Target, a plasmid stabilization protein from Agrococcus: MTLSDWSEHPAARAELLAAADRLPIDVASMLIDAAERAVEDVLAHPDAWPALSTAETNATIRRRTIRPFRMGVVYVVADQRVRVLAYAHERREPGYWASRIEDST

Starting binder, a 118-residue nanobody (VHH): QVQLVETGGGLVQPGGSLKLSCAASGSTVIIYYEGWYRQAPGKQRELVATMSKRGLTSSEDSVKGRFTISRDNAKNTVYLQMNSLKPEDTAVYYCNAFTLNGGAVEYWGQGTQVTVSS

This is the structural model for those sequences.
């Protein structure tokens, strides 16, 4: 299954921009490219990436790594749309993005 | 410093089309997020459409299928093609960009008026 409809939670975008802002410009460019490639992978193969803890909903939350950075794209698929919930550093507390699942759109 | 200048606004009848342009000028920078926002009188500014550095696009549900964001990297210009315009699309349209220039820096244009009226 390949999807093209997607959205990004405002807090997720803020996380990616904040991470990029801490880096030298050439490394920041590489991070943004890598994060976007991970989103492209998710859109091409939404069910291929490892599931995280099951939420109380029917939605399965999954994570695709952002190589070579220690980050991942945390997302859910609903109504044939990929919803990016976070660009999570691996050292962040697991599930910190959970409140973002309930935001519409 | 980067300046964003919107053009292409105007008065159009319902069902008509407009193409907005957002030209970036100034020092050489890497633009990694671009967006179109709009603000109607008495309302908050709202996101209309975005384009990522690699060209991933997203648009608000109310304009999906009618508005298309595109980019010409050679001209440092982002476009918003607006079709099937409705009176509710009447607003000042702003472009916005985040650039890589020793950190993430946000820029806004001054806006262009779009009026959809008989």
């Amino acid at each position: 299954m390949t999807l093209s409809d997607w959205s990004e939670h405002p807090a997720a975008r803020a996380e990616l921009l904040a991470a990029a802002d801490r880096l030298p410009i050439d490394v920041a460019s590489m991070l943004i490219d890598a994060a976007e490639r991970a989103v492209e992978d998710v859109l091409a193969h939404p069910d291929a990436w490892p599931a995280l803890s099951t939420a109380e909903t029917n939605a399965t939350i999954r994570r695709r790594t952002i190589r070579p950075f220690r980050m991942g794209v945390v997302y859910v698929v609903a109504d044939q749309r990929v919803r990016v919930l976070a660009y999570a550093h691996e050292r962040r507390e697991p599930g910190y993005w959970a409140s973002r699942i309930e935001d519409s759109t | 410093q980067v300046q964003l200048v919107e053009t292409g606004g105007g008065l159009v009848q319902p069902g008509g089309s407009l193409k907005l342009s957002c030209a970036a000028s100034g020092s050489t920078v890497i633009i990694y997020y671009e967006g179109w926002y709009r603000q109607a009188p008495g309302k908050q500014r709202e996101l209309v459409a975005t384009m990522s550095k690699r060209g991933l696009t997203s648009s608000e549900d109310s304009v999906k299928g009618r508005f298309t964001i595109s980019r010409d990297n050679a001209k440092n210009t982002v476009y918003l093609q607006m079709n099937s315009l409705k009176p509710e699309d009447t607003a000042v349209y702003y472009c916005n960009a985040f650039t890589l220039n020793g950190g993430a820096v946000e820029y806004w244009g001054q806006g262009t008026q779009v009026t959809v009226s008989s």

The site is mostly helical. On the target, Leu17, Ile25 and Ile32 form a hydrophobic patch, Asp33, Glu36 and Glu40 form an acidic stripe, and a nearby strand carries Trp6 and Glu8. The nanobody starts with CDR1 and CDR3 around the patch, CDR2 along the stripe and strand, and its framework residues Asp61 and Lys64 in salt bridges with target Arg81 and Asp5. Numbering is sequential along each chain, not by an antibody scheme. All structures and binding outcomes here are computed, and none has been checked by experiment. Each candidate applies its edits to the current lead, initially the starting nanobody.

Y33F/G103E is a far poorer predicted binder than the start. Binder Tyr33 rests against target Arg13, whereas Phe33 keeps no stable contact, so the hydroxyl may help seat the ring. In CDR3, Glu103 gains a backbone hydrogen bond to target Asp21, but also brings a negative charge near that acid. Either edit could be responsible.

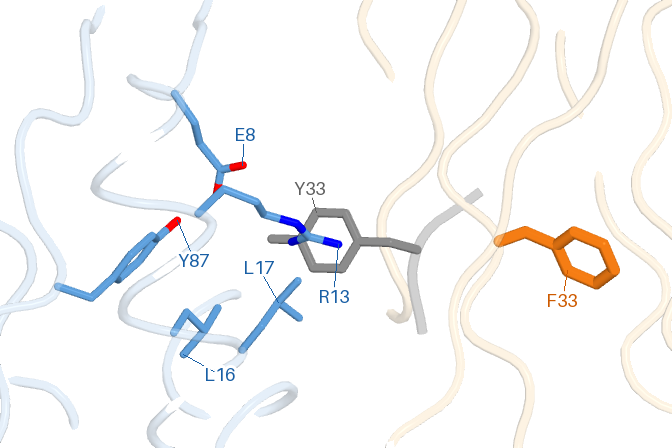
Y33F, with the old side chain gray, the new one orange and target residues blue, including Glu8, Arg13 and Leu17. Dashes in these pictures mark polar contacts in a single prediction; the discussion ignores those that don't recur across predictions.

With R54L/G102P, predicted binding is weaker. Binder Leu54 still lies against target Asp33 and Glu36, but cannot make the arginine's salt bridge to Glu40. Around the new proline, binder Leu100 leaves target Ile25 and Ala104 loses its backbone hydrogen bond to target Asp21. New contacts from binder Ile30 and Asn101 apparently do not compensate.

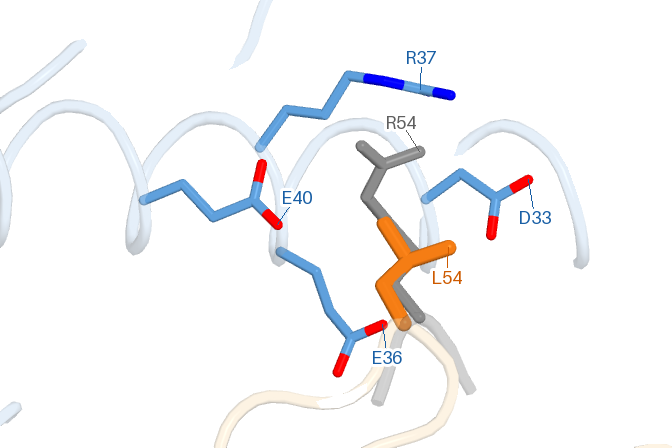
R54L beside target Asp33, Glu36, Arg37 and Glu40.

R54K/G55R is much less likely to bind, by the model. The nanobody cannot be placed reliably, so there are no new contacts to read. Lysine keeps the charge that pairs with target Glu40, though with shorter reach, and an arginine in place of binder Gly55 may crowd the turn beside target Glu36.

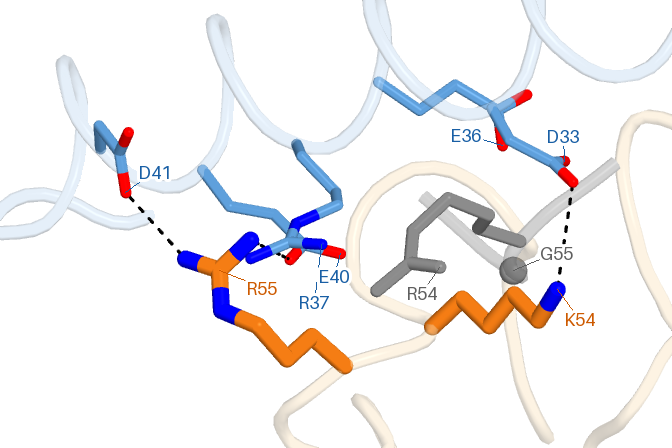
R54K/G55R with target Asp33, Glu36, Arg37, Glu40 and Asp41.

Predicted affinity decreases sharply for Y33F/R54G, again without a dependable model of the complex. The edits remove the hydroxyl from the ring next to target Arg13 and the entire side chain that bridges to target Glu40. Their effects cannot be separated.

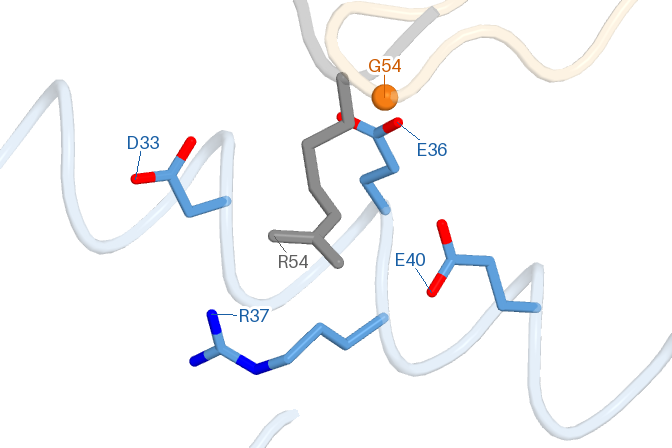
R54G and the target residues Asp33, Glu36, Arg37 and Glu40.

R54H/L100M makes predicted binding much weaker, and the binding arrangement is uncertain. Histidine is shorter than arginine and mostly neutral, probably a poor partner for target Glu40. Methionine puts a more flexible chain where binder Leu100 meets target Ile25 and Ser29, which may add to the cost.

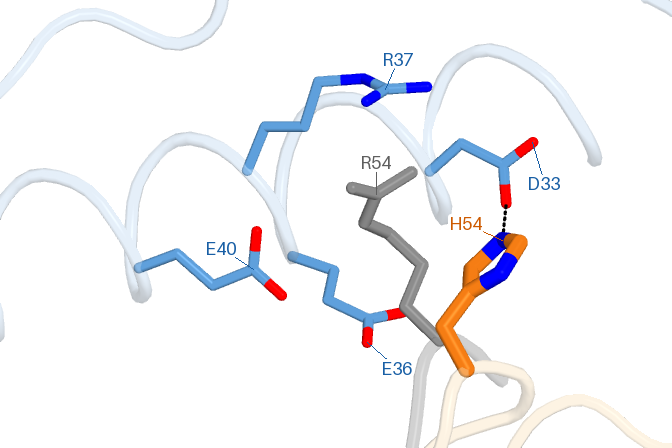
R54H shown with target Asp33, Glu36, Arg37 and Glu40.

F98Y/G102I leaves predicted affinity essentially unchanged. Binder Tyr98 sits on target Leu17 as the phenylalanine does, and Ile102 finds no lasting partner where glycine only grazes target Ile25. The extra atoms seem tolerated but unused, and the start remains the current lead.

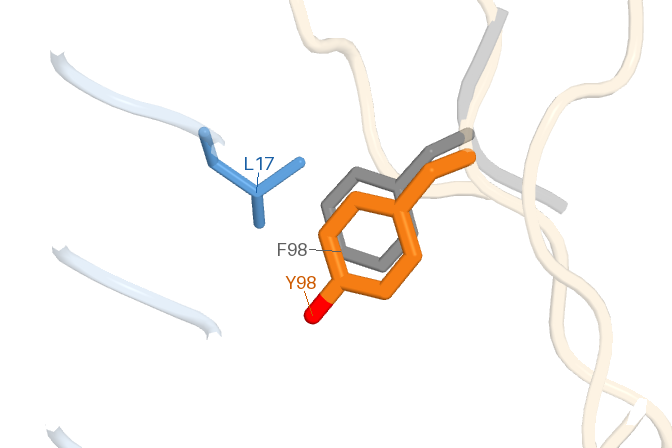
F98Y next to target Leu17.

The Y33F/N101D candidate is a much poorer predicted binder, with no trustworthy placement on the target. In the current lead, binder Asn101 only brushes target Ile25. Y33F has now accompanied a large decline with several different partners, which casts suspicion on the missing hydroxyl without isolating it.

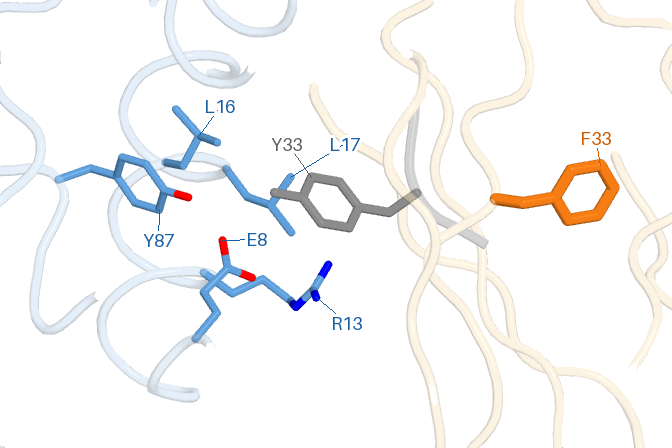
Y33F among target Glu8, Arg13, Leu16, Leu17 and Tyr87.

For S52Y/S58L, predicted binding is stronger, and this becomes the current lead. Binder Ser52 reaches only target Glu36. Tyr52 gives up that hydrogen bond, but lays its ring against target Trp6, Glu8 and Glu36 and hydrogen-bonds to Glu8 and Arg13. Binder Leu58 trades the serine's bond to the backbone of target Trp6 for nonpolar contact with that residue. Nearby, binder Thr50 now engages target Arg13, and Gly55 forms a backbone hydrogen bond to target Glu36. The larger side chains plausibly fill space that the serines leave open.

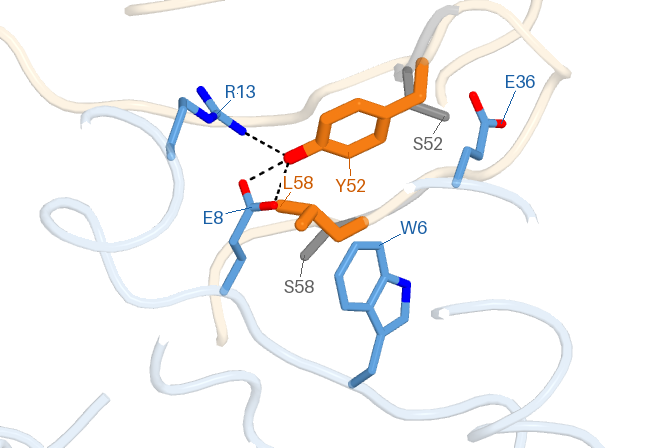
S52Y/S58L with target Trp6, Glu8, Arg13 and Glu36.

R54Y/A104R is far less likely to bind than the new lead, by the model. Binder Tyr54 hydrogen-bonds to target Asp33, but the salt bridge to Glu40 is gone, and binder Lys53 loses its packing against target Ile32 and Asp33. In CDR3, Arg104 keeps neither the alanine's packing nor its backbone bond to target Asp21. An opposite charge near an acid does not guarantee a salt bridge.

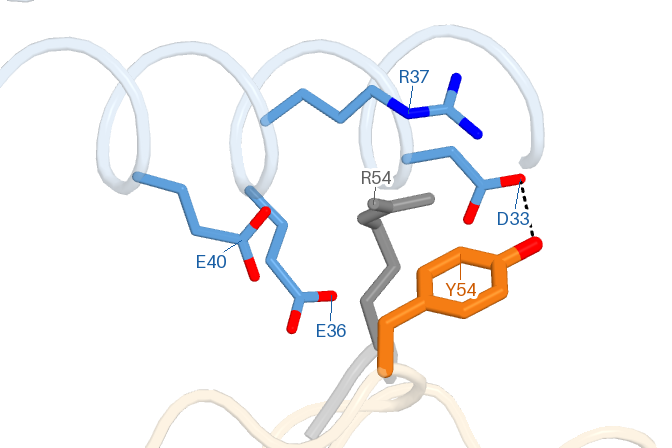
R54Y alongside target Asp33, Glu36, Arg37 and Glu40.

Y52H/G103N brings a large decrease in predicted affinity. Binder His52 touches only target Trp6, without the tyrosine's hydrogen bonds to Glu8 and Arg13, and binder Thr50 also lets go of Arg13. Asn103 in CDR3 stays as marginal as the glycine, so the smaller ring at position 52 is the likelier cause.

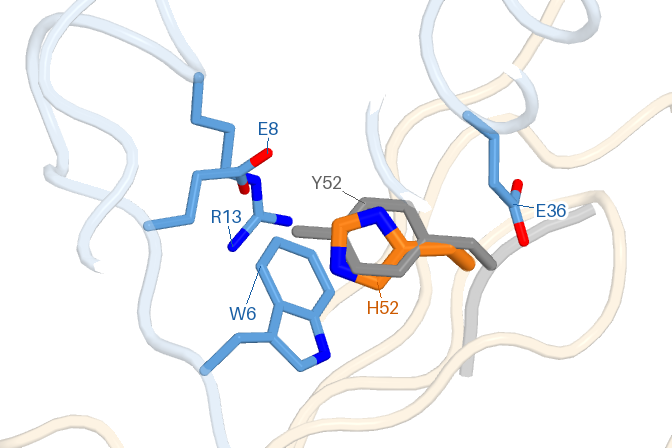
Y52H near target Trp6, Glu8, Arg13 and Glu36.

G55A/T57I is a poorer predicted binder. The edited positions keep their backbone hydrogen bonds, to target Glu36 and Trp6 respectively, and the only loss is packing between binder Thr50 and target Arg13. The contacts explain little here, though the turn may prefer the flexibility of glycine.

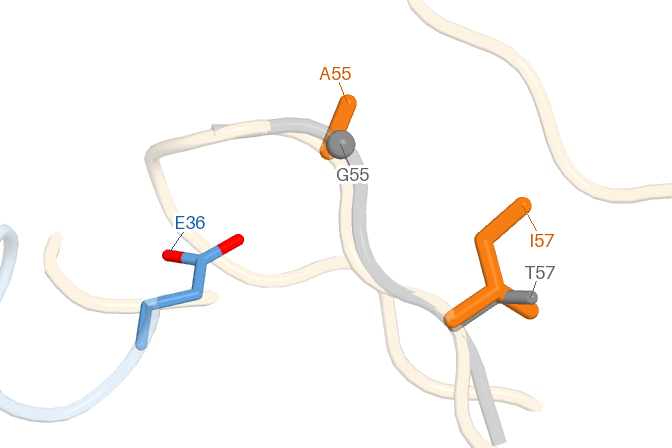
G55A/T57I with target Glu36.

Predicted binding is much weaker with Y52S/L58G. Binder Ser52 falls back on target Glu36 alone, Gly58 hardly reaches target Trp6, and Thr50 separates from target Arg13. Together the edits strip away much of the cover over Trp6, a likely part of the decline.

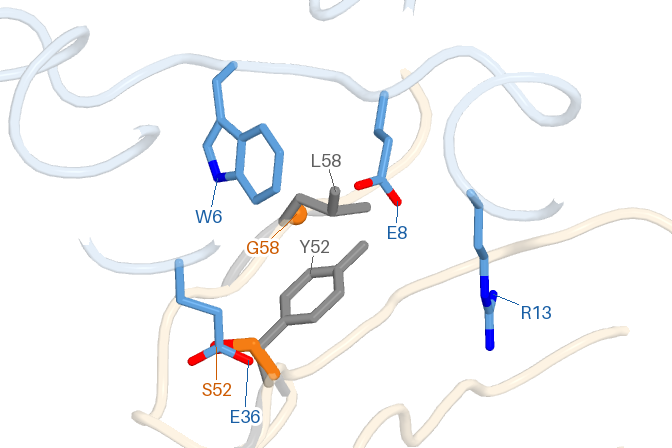
Y52S/L58G beside target Trp6, Glu8, Arg13 and Glu36.

Y52T/R54G gives a far poorer predicted binder. The edited residues are left hydrogen-bonding only to target Glu36, with their links to Glu8, Arg13 and Glu40 gone. Between them, binder Lys53 loses its packing and its backbone bond, suggesting that this stretch of CDR2 holds on as a unit.

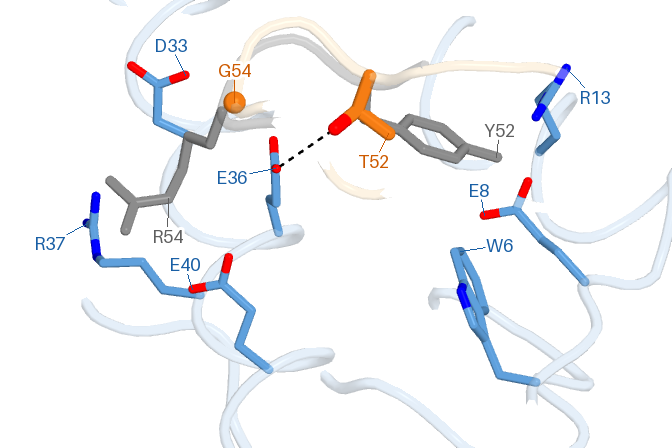
Y52T/R54G with target residues including Trp6, Glu8, Arg13, Glu36 and Glu40.

With T50L/V98 in place of Thr50 and Phe98, that is T50L/F98V, predicted affinity increases, and both edits pass into the current lead. Binder Leu50 lacks the threonine's hydrogen bond to target Arg13 but still leans on it, perhaps suiting the nonpolar stem of the arginine. The smaller Val98 in CDR3 keeps hold of target Leu17, which now meets binder Ala104 instead of Tyr33. A closer fit is plausible, but neither edit can be credited alone.

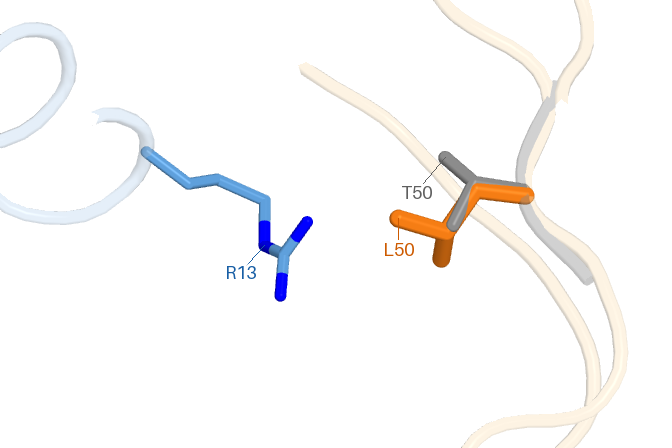
T50L next to target Arg13.

N101D/V105K is a better predicted binder and takes over as the current lead. Neither original residue has a stable target contact. Afterwards, binder Asp101 merely skims target Ile25 and Lys105 has no regular partner, so the contacts do not account for the gain. An effect on the shape of CDR3 is possible. The result also makes N101D a less likely cause of the earlier Y33F/N101D decline.

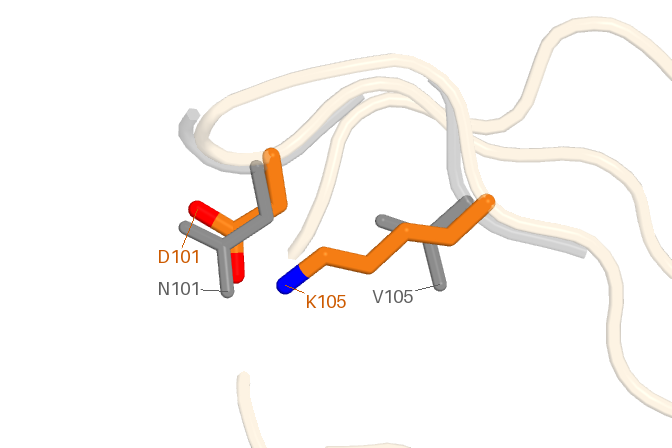
N101D/V105K, with no target residue near enough to draw.

Y32L/Y52Q is much less likely to bind, by the model. In the current lead, binder Tyr32 spans target Arg13, Leu16, Leu17 and Ile32 and hydrogen-bonds to the Arg13 backbone, while leucine reaches only Ile32. Binder Gln52 retains a hydrogen bond to target Glu8 but not to Arg13. Each replacement seems to supply only part of what tyrosine offers, a broad ring with a polar tip.

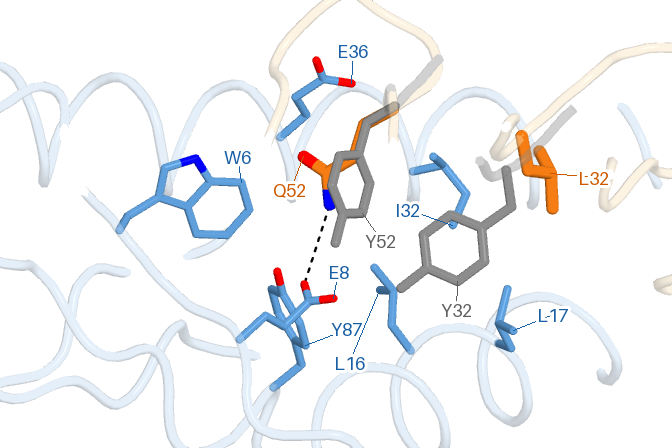
Y32L/Y52Q with target residues including Trp6, Glu8, Leu16, Leu17, Ile32 and Glu36.

Y52S/L58S, which restores the starting serines, decreases predicted affinity steeply. Binder Ser58 still touches target Trp6, but Ser52 is again confined to target Glu36. Target Arg13 also loses its packing with binder Leu50 and its backbone bond to binder Tyr32, so the larger CDR2 residues appear to support contacts beyond their own.

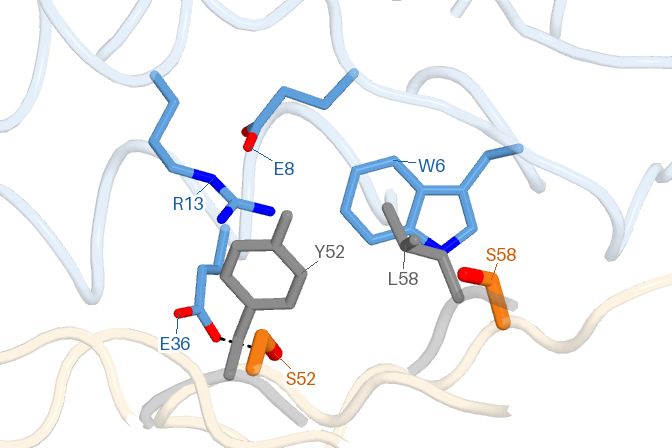
Y52S/L58S near target Trp6, Glu8, Arg13 and Glu36.

For L50D/L56H, predicted binding is far weaker, and no reliable complex emerges. Aspartate could in principle pair with target Arg13, but burying a charge there may cost more than it returns. Histidine may also be too polar to replace binder Leu56 against target Trp6 and Val39.

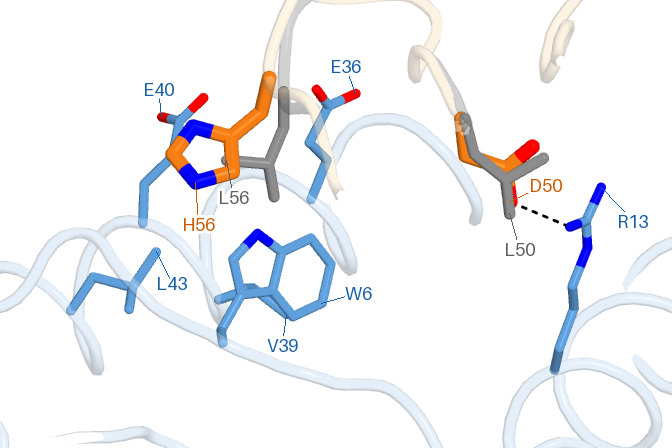
L50D/L56H with target Trp6, Arg13, Glu36, Val39, Glu40 and Leu43.

T57I/V98H is a poorer predicted binder, so the current lead stands. Binder Ile57 keeps the backbone bond to target Trp6 and His98 stays on target Leu17, but binder Leu100 shifts from target Ala20 and Ile32 to Ala28. A polar ring may disturb the hydrophobic patch, although T57I also figures in an earlier decline and could contribute.

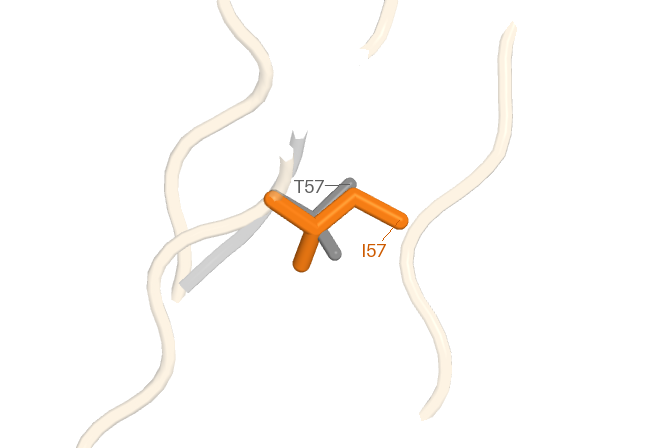
T57I, with no target residue within drawing range.

The best design overall carries T50L/S52Y/S58L/F98V/N101D/V105K. It is a far better predicted binder than the start, and its interface is modelled with confidence.

Final sequence: QVQLVETGGGLVQPGGSLKLSCAASGSTVIIYYEGWYRQAPGKQRELVALMYKRGLTLSEDSVKGRFTISRDNAKNTVYLQMNSLKPEDTAVYYCNAVTLDGGAKEYWGQGTQVTVSS

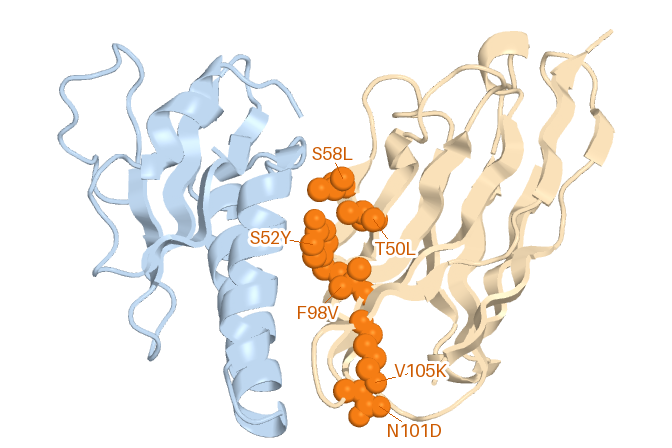
The whole final complex, with the target pale blue, the binder pale orange and side chains that differ from the start as orange spheres.

Against this target, the predictions favor an interface built mainly on CDR2, though paired edits make each positional preference an inference. Binder position 52 does best with tyrosine, which covers target Trp6 while reaching Glu8 and Arg13. Leucines suit binder positions 50, 56 and 58, against target Arg13, Val39 and Trp6. Binder Lys53 and Arg54 supply long, positive side chains for target Asp33 and Glu40, while the loop's backbone bonds to target Glu36 and Trp6. In CDR1, the predictions favor tyrosines at 32 and 33 beside target Arg13. In CDR3, they favor nonpolar Val98, Leu100 and Ala104 around target Leu17, with charges accepted at the peripheral positions 101 and 105.

The predictions argue against shrinking binder Tyr52 or Tyr32, removing the Tyr33 hydroxyl, replacing Arg54, enlarging Gly55 or Ala104, exchanging Thr57 for isoleucine, and placing charged or polar side chains where Leu50, Leu56 and Val98 now sit.